# Design review: an antibody Fv against a YokE-like PH domain

## The starting design

The target was a YokE-like PH domain-containing protein from Nitrososphaerota. All structures and binding effects described here were computed, and none was measured.

Target sequence: MQGARYAMVLNDYLLPSENIRLASDDEVEYGDKKYRIVITDKRFILYARRGTVFKSDDVVSERLQAIHGFKYSEKGTLFRTATISIITNAKMEIRGSPDRMKPLFHTLQSTIGA

Starting Fv, numbered sequentially along each chain: VH: QVQLVQSGAEVKKPGASVKVSCKASGYTFTRYLINWVRQAPGQGLEWMGWINPNNDYTDYAQKVQGRVTMTADTSTSTAYMDLRSLRSDDTAVYYCARIPGLVRGGGLDVWGQGTTVTVSS VL: DIVMTQTPLSLSVTPGQPASISCKSSQSPSGFILVNNLYWYLQKPGQPPQLLIYEVSKRFSGVPDRFSGSGSGTDFTLKISRVEAEDVGIYYCMQHNGGSRTFGQGTKVEIK

The predicted pose of the binder on its target:
């Protein structure tokens, strides 16, 4: 239940009456940093808590209405990397290994819809 | 008015194929997944799979994997389910149903009227 | 895959009396924590199924408040506080693992 623990910390960043629907156990890469995925009934959220002594929160979010679709691709031969493109105005790309990202791509579509 | 209207009843022999259509109206077709669910006579509901009309990605139930193809035609707002190598235990009412996009609980909120497929010698 | 078990499979109720239907799920490893992924449907005689309850306890639009859902983890319950003639049919719970969907076997509710 490791994924559920960070949901309590994330409450400070949720909107009134916003409900968590999915939380990932694993991290994905966005930019050059790693995040956990949280999907609420309103938003797609990338969340991380950073630092050892002075903790800070790193939150990236996008409203579900702004998401227009999802694309999946793989790259490399020996050290394969999978990318999920989350189609918004600015396009978000998250990355990870194919064996983690392919089930995630499946789940994102089934959870968020088109 | 949001609606899913399905094609009419089919009678088939074992080994044949059937293609059921599901025409959507009253909403943006590419924003919602279309699920297919069947119900054998006197039996419960069995999920068969879904298609994402926006990118044509599909997911099929293991029991029908290899025998089913789900497609979508965005120009006509119509989803299709093609089941091949029919057996008598494929006799059922086949439903299409929509998931509300945008994480509204993932429930099947709008259902087609059903299409009866009978497979008999 | 998830296995959903409903009890009872059949229920005969005097009009105006309460009814209660249980749904138990198996848990599948997924790498995701899914919250409130339990749904209830009613299939009236000769009709397609209709959504009653989503997210464990939320009533779908137009569903009377005599219907209530509850539960957590693997154990869920649908209650009808006062059964009416229009409530006759087969009730199904459903859960998903982020992709596939699994229905319970159904509970037939009829009037005594």
């Amino acid at each position: 239940m490791q994924g559920a623990r960070y949901a309590m910390v994330l409450n400070d960043y949720l909107l009134p009456s916003e409900n968590i629907r999915l939380a990932s156990d694993d991290e994905v890469e966005y930019g050059d940093k790693k995040y956990r995925i949280v999907i609420t009934d309103k938003r797609f959220i990338l969340y991380a808590r950073r630092g050892t002594v002075f903790k800070s929160d790193d939150v990236v979010s996008e409203r579900l209405q702004a998401i227009h679709g999802f694309k999946y691709s793989e790259k490399g031969t020996l050290f394969r990397t999978a990318t999920i493109s989350i189609i918004t105005n600015a396009k978000m790309e998250i990355r990870g290994s194919p064996d983690r990202m392919k089930p995630l791509f499946h789940t994102l579509q089934s959870t968020i819809g088109a | 008015q949001v609606q899913l209207v399905q094609s009419g009843a089919e009678v088939k022999k074992p080994g044949a194929s059937v293609k059921v259509s599901c025409k959507a109206s009253g909403y943006t077709f590419t924003r919602y997944l279309i699920n297919w669910v069947r119900q054998a006579p006197g039996q419960g509901l069995e999920w068969m799979g879904w298609i994402n009309p926006n990118n044509d990605y599909t997911d099929y139930a293991q029991k029908v994997q290899g025998r089913v193809t789900m497609t979508a035609d965005t120009s006509t707002s119509t989803a299709y389910m093609d089941l091949r190598s029919l057996r008598s235990d494929d006799t059922a009412v086949y439903y299409c149903a929509r998931i509300p996009g945008l994480v509204r609980g993932g429930g099947l909120d709008v259902w087609g009227q059903g299409t009866t497929v009978t497979v008999s010698s | 895959d998830i296995v959903m078990t409903q009890t009872p499979l059949s229920l005969s109720v005097t009009p105006g009396q309460p009814a209660s239907i249980s749904c138990k799920s198996s848990q599948s490893p997924s790498g995701f924590i899914l919250v409130n992924n339990l749904y209830w449907y009613l299939q009236k005689p000769g009709q397609p199924p209709q959504l009653l309850i989503y997210e464990v306890s939320k009533r779908f639009s137009g569903v009377p408040d005599r219907f209530s859902g509850s539960g957590s983890g693997t154990d869920f319950t649908l209650k009808i506080s006062r059964v009416e003639a229009e409530d006759v049919g087969i009730y199904y719970c459903m859960q998903h693992n982020g992709g596939s969907r699994t229905f319970g076997q159904g509970t037939k509710v009829e009037i005594k």

The Fv sat across the target's C-terminal helix and nearby strands. Heavy-chain CDR-H2 met target Phe105, His106 and Gln109 on the helix and hydrogen-bonded to the backbone of target His68 and Phe70. CDR-H3 reached target Leu64 and Ile112, while light-chain CDR-L3 bonded to target Ser110. CDR-L1 ran along target Arg21 to Asp25, pairing backbone with backbone, and light-chain Glu55 formed a salt bridge with that arginine.

## CDR-L1 and CDR-L3

The first mutant combined light-chain p.Leu34Ile and p.Gly99Ala. The leucine had rested on target Leu22, and the glycine had grazed target His106 and Ser110. Against the starting design, the pair was predicted to win on binding, and it became the running best.

The isoleucine kept the leucine's contact. The alanine packed against target His106, as did heavy-chain Trp50, and its backbone bonded to target Ser110. A snugger fit on the helix may explain the gain, although neither mutation was tested alone.

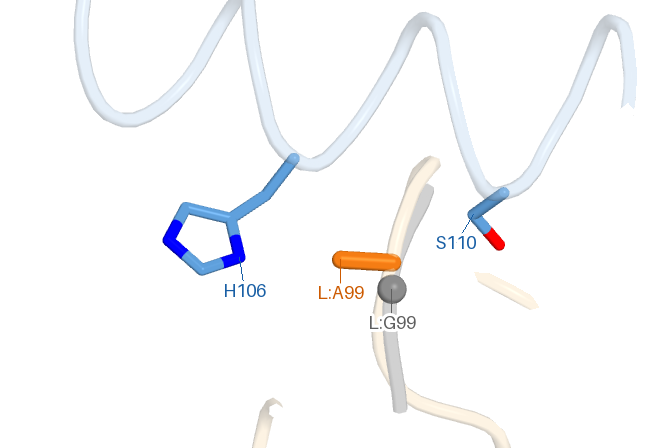
Light-chain p.Gly99Ala beside target His106 and Ser110, with the old residue gray, the new one orange and the target residues blue. The close-ups each come from a single predicted structure, whose polar contacts are dashed; the text counts only contacts that most of the models share.

## The heavy-chain loops around the helix

Next came heavy-chain p.Arg31Lys and p.Ile99Asn. The CDR-H1 arginine had brushed target Gly113 and Ala114, while the CDR-H3 isoleucine had no consistent target contact. For this pair, the model expected binding to rise, and both mutations were carried forward.

The lysine only skimmed target Ala114, and the asparagine target Ser110. Such faint contacts did not explain the improvement.

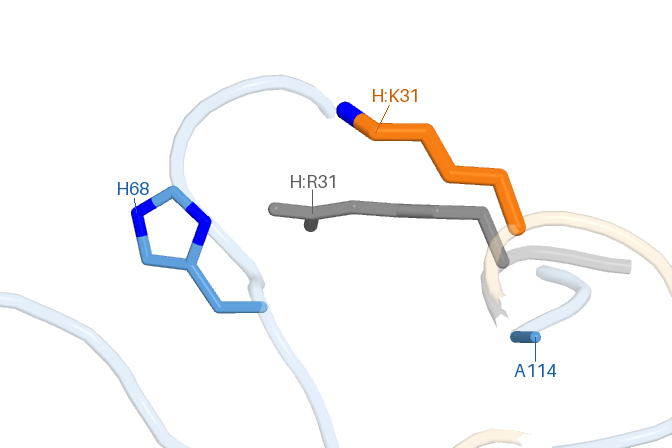
Heavy-chain p.Arg31Lys with target His68 and Ala114.

Heavy-chain p.Trp50Gln replaced a CDR-H2 ring that lay across target His106, Gln109 and Ser110. The mutation weakened predicted binding greatly and was dropped.

Glutamine scarcely reached target Ser110, and hydrogen bonds elsewhere to target Phe70, Arg21 and Ser110 disappeared. The broad indole probably both covered the helix and steadied the surrounding loops.

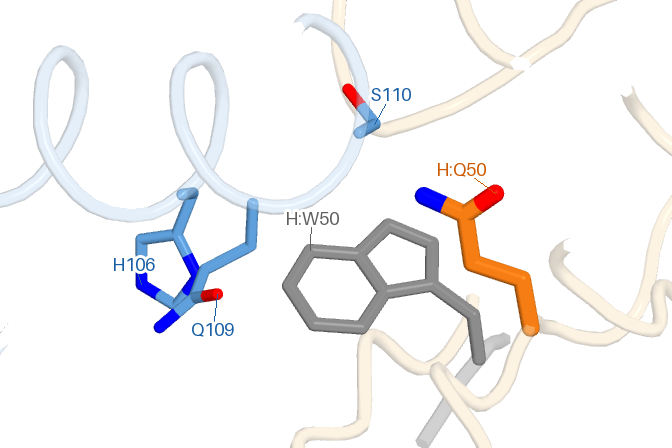
Heavy-chain p.Trp50Gln with target His106, Gln109 and Ser110.

Heavy-chain p.Asn99Arg put a long, charged side chain where asparagine had lightly touched target Ser110. With it in place, the Fv was expected to bind far more loosely, so asparagine stayed.

The arginine bonded to both the backbone and side chain of target Ser110, but light-chain Gly98 and Ala99 lost their bonds to that serine. It may have competed for a partner already in use while bringing charge into a confined space.

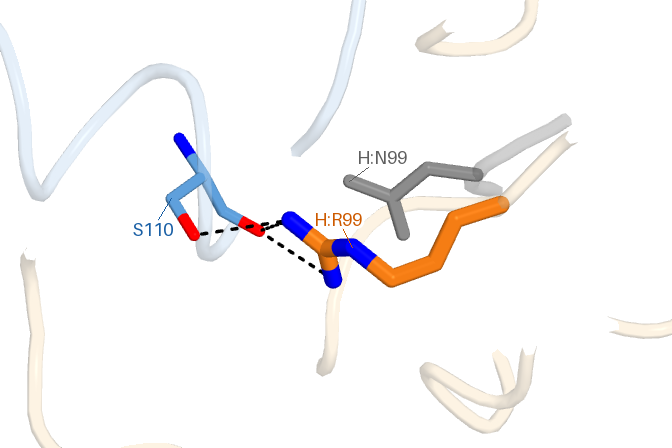
Heavy-chain p.Asn99Arg with target Ser110.

Further along CDR-H3, heavy-chain p.Gly101Thr changed a glycine in glancing contact with target Thr111, Ile112 and Gly113. Here the mutation lowered computed binding, and the running best stood.

Threonine packed against target Thr111 and Ile112 and bonded to the former's backbone, yet CDR-H2 lost contacts with target His68, His106 and Ala114. Making room for the branched side chain probably shifted the heavy chain.

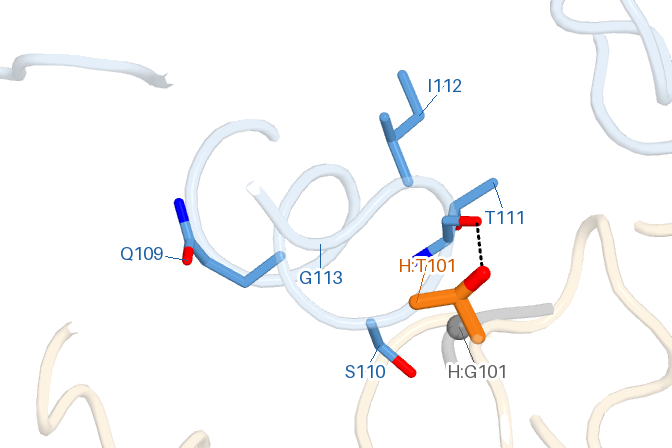
Heavy-chain p.Gly101Thr with target Gln109 through Gly113.

Heavy-chain p.Asn99Thr and p.Gly101Gln changed both positions together, where the old residues had only brushed target Ser110 through Gly113. Against the running best, this mutant was predicted to lose heavily on binding and was set aside.

It could not be placed reliably on the target, so its contacts were unknown. A need for glycine at heavy-chain position 101 would fit both substitutions tried there, but losing the asparagine may also have mattered.

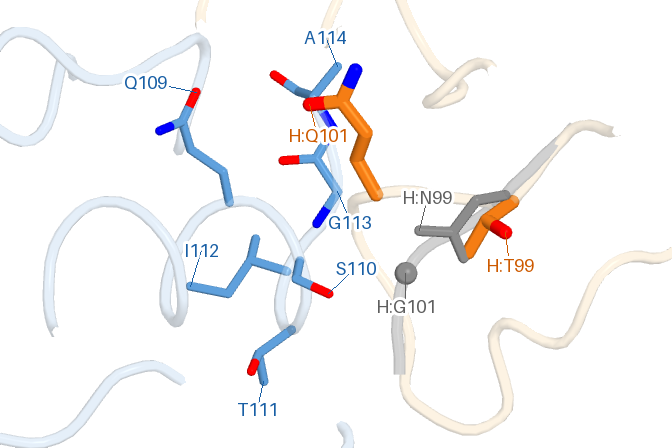
Heavy-chain p.Asn99Thr and p.Gly101Gln, laid onto the earlier design's pose, with target Gln109 through Ala114.

In CDR-H2, heavy-chain p.Trp50Asn was paired with p.Tyr57Leu. The tryptophan had covered target His106, Gln109 and Ser110, and the tyrosine target Tyr72 and Phe105. The model expected binding to fall steeply, and both rings were retained.

Leucine still lay against target Phe105, His106 and Gln109, but asparagine made no lasting contact. Bonds to target Phe70 and Arg21 vanished, as with heavy-chain p.Trp50Gln. This again suggested a need for the indole, though the leucine's share could not be separated.

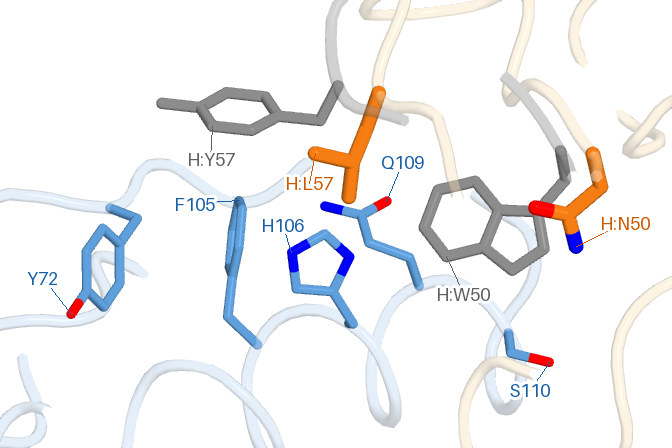
Heavy-chain p.Trp50Asn and p.Tyr57Leu with target Tyr72, Phe105, His106, Gln109 and Ser110.

## The strands flanking the helix

Another mutant carried heavy-chain p.Asn54Tyr and p.Arg104Met. The asparagine had bonded to the backbone of target His68 and leaned on target Ala114, while the CDR-H3 arginine had no stable target partner. The pair sharply weakened modelled binding and was not kept.

Tyrosine rested on target Gly69 without the hydrogen bond, and methionine grazed target Arg21. Light-chain Lys58 gained a salt bridge to target Asp41, but heavy-chain Leu102 lost its backbone pairing with target Thr111. The lost backbone bonds plausibly outweighed the new contacts.

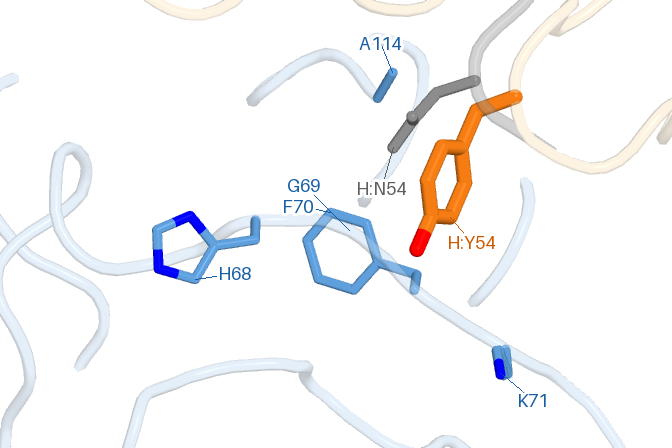
Heavy-chain p.Asn54Tyr with target His68 through Lys71 and Ala114.

Heavy-chain p.Tyr32Phe came with light-chain p.Ile34Trp. The tyrosine had just reached target Ala114, and the isoleucine had sat on target Leu22. Once both were introduced, the Fv was predicted to bind much more loosely, leaving the running best unchanged.

Phenylalanine had no persistent contact. Tryptophan spread over target Leu22, Thr107 and Thr111, but its CDR-L1 neighbours lost packing with target Gly3 and a bond to target Arg21. It may have been too bulky, although the heavy-chain mutation could have contributed.

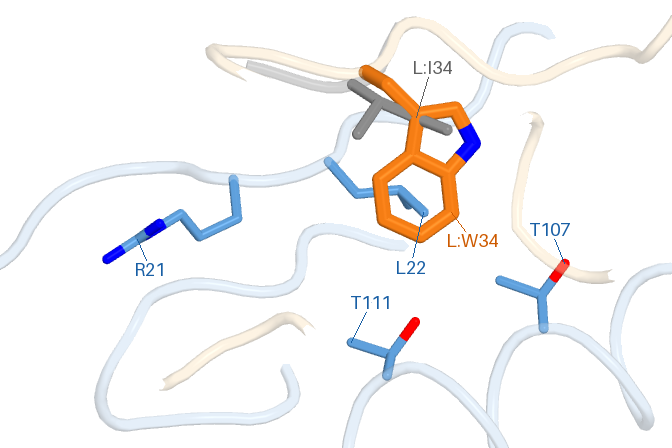
Light-chain p.Ile34Trp with target Arg21, Leu22, Thr107 and Thr111.

Heavy-chain p.Asn52Leu and p.Val103Ser followed. The asparagine had bonded to target Gln109 and touched target Ala114, and the valine had packed against target Leu64. Here predicted binding dropped a long way, and neither mutation was adopted.

Leucine lay against target Gly113 and Ala114, while serine bonded to the backbone of target Thr111. CDR-H2 also lost its bonds to target His68 and Phe70. A disrupted polar network, lost hydrophobic packing or both were likely responsible.

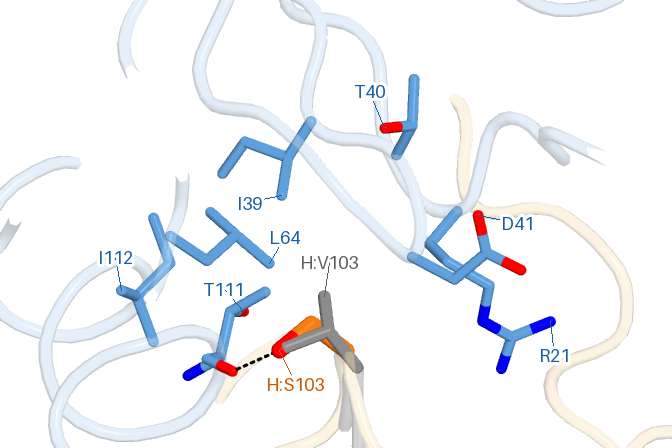
Heavy-chain p.Val103Ser with target residues including Leu64, Thr111 and Ile112.

Light-chain p.Phe32Trp and p.Ile33Phe enlarged adjacent CDR-L1 residues. The original phenylalanine had nestled among target Leu22, Ser24, Leu104 and Thr107. The isoleucine had touched target Met1 and Gly3 and paired with the backbone of target Ala23. Against the running best, the mutant was expected to lose on binding and was discarded.

The backbone pairing survived and both new rings met target Ala23, but packing with the target's N-terminus was lost. The extra bulk apparently did not make up for it.

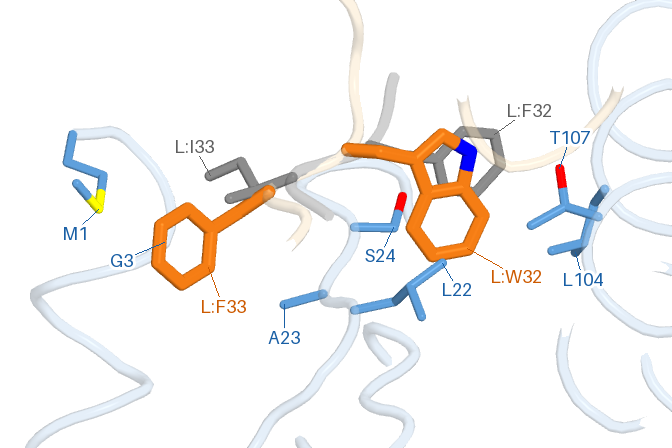
Light-chain p.Phe32Trp and p.Ile33Phe with target Met1, Gly3, Leu22 through Ser24, Leu104 and Thr107.

Heavy-chain p.Asn54Asp and p.Asn55Phe replaced amides that had bonded to the target backbone at His68 and Phe70 respectively, the second also engaging target Gln109. For this mutant, the model expected a large fall in binding, so both asparagines remained.

Aspartate held no regular contact, and phenylalanine simply rested on target Gly69. Neither side chain normally donates a hydrogen bond, which probably made them poor partners for this stretch of backbone.

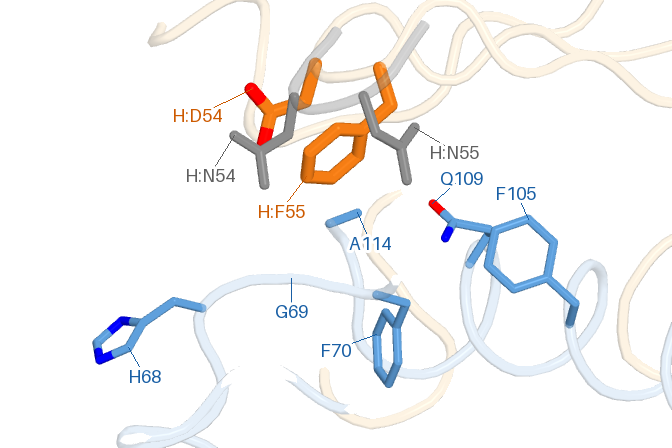
Heavy-chain p.Asn54Asp and p.Asn55Phe with target His68 through Phe70, Phe105, Gln109 and Ala114.

## Polar contacts at target His106, Arg21 and Ser110

Heavy-chain p.Asp59Glu was combined with light-chain p.Tyr39Lys. The aspartate had lain against target His106, and the tyrosine had skimmed target Arg21. Together they weakened computed binding severely and were rejected.

Glutamate bonded to target His106, but heavy-chain Trp50 lost its packing there, and lysine found no steady partner. The longer acid may have disturbed the indole, or the added positive charge may have been unfavorable near target Arg21.

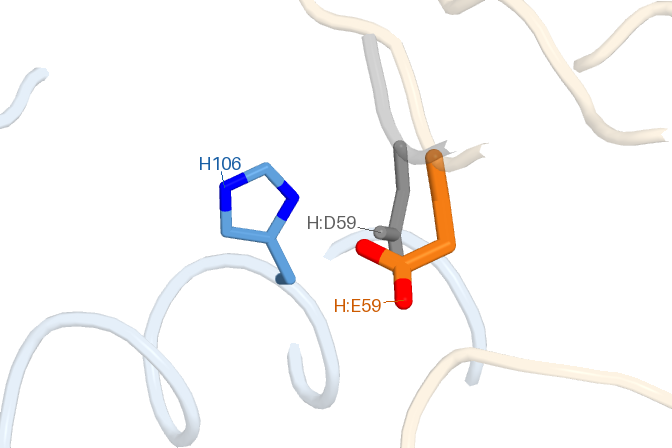
Heavy-chain p.Asp59Glu with target His106.

In CDR-L3, light-chain p.Arg101Tyr replaced an arginine that had hydrogen-bonded to target Ser110. With tyrosine there, the Fv was predicted to bind more tightly, and this mutant became the running best.

Tyrosine hardly touched that serine, and light-chain Gly98 and Ala99 also lost their bonds to it. The contacts did not account for the gain.

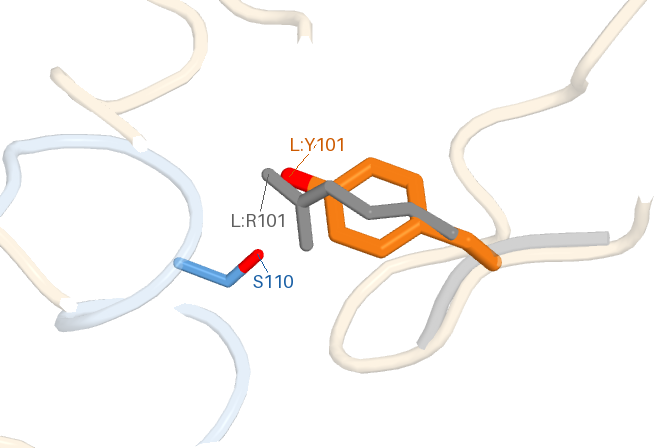
Light-chain p.Arg101Tyr with target Ser110.

## The whole interface

The best design overall carried heavy-chain p.Arg31Lys and p.Ile99Asn with light-chain p.Leu34Ile, p.Gly99Ala and p.Arg101Tyr. Its predicted binding was far better than the starting design's, and its interface was modelled with confidence.

Final Fv: VH: QVQLVQSGAEVKKPGASVKVSCKASGYTFTKYLINWVRQAPGQGLEWMGWINPNNDYTDYAQKVQGRVTMTADTSTSTAYMDLRSLRSDDTAVYYCARNPGLVRGGGLDVWGQGTTVTVSS VL: DIVMTQTPLSLSVTPGQPASISCKSSQSPSGFIIVNNLYWYLQKPGQPPQLLIYEVSKRFSGVPDRFSGSGSGTDFTLKISRVEAEDVGIYYCMQHNGASYTFGQGTKVEIK

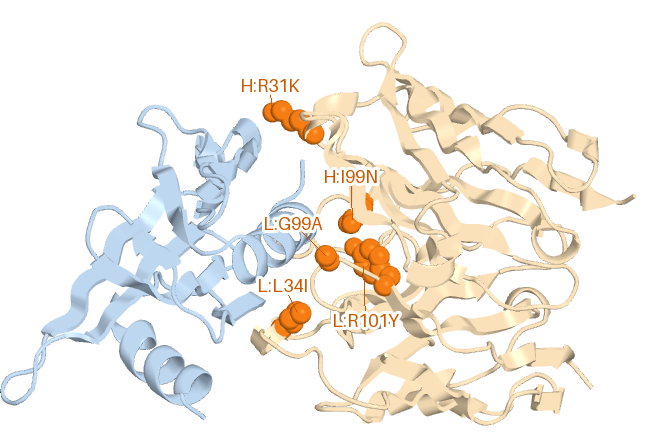
The final complex, with the target pale blue, the Fv pale orange and the side chains that differ from the start as orange spheres.

On the target helix, the predictions favored a broad aromatic side chain, heavy-chain Trp50, with heavy-chain Tyr57 and Asp59 alongside. They favored small amides at heavy-chain positions 52, 54 and 55, bonding to target Gln109 and the backbone of target His68 and Phe70. In CDR-H3 they favored keeping heavy-chain Asn99 and Gly101, with hydrophobic Leu102 and Val103 against target Arg21 and Thr111.

Along the strand from target Arg21, the favored design kept CDR-L1's backbone pairing, the hydrophobic light-chain Phe32, Ile33, Ile34 and Val35, and the salt bridge from light-chain Glu55. Near target Ser110, light-chain His96 supplied hydrogen bonds, and tyrosine was preferred to arginine at light-chain position 101.

Many of these preferences rested on paired mutations. Taken together, the predictions argued against shrinking the CDR-H2 rings, replacing its amides, or adding bulk in CDR-L1 or at heavy-chain positions 99 and 101, where new local contacts repeatedly came at the expense of existing ones.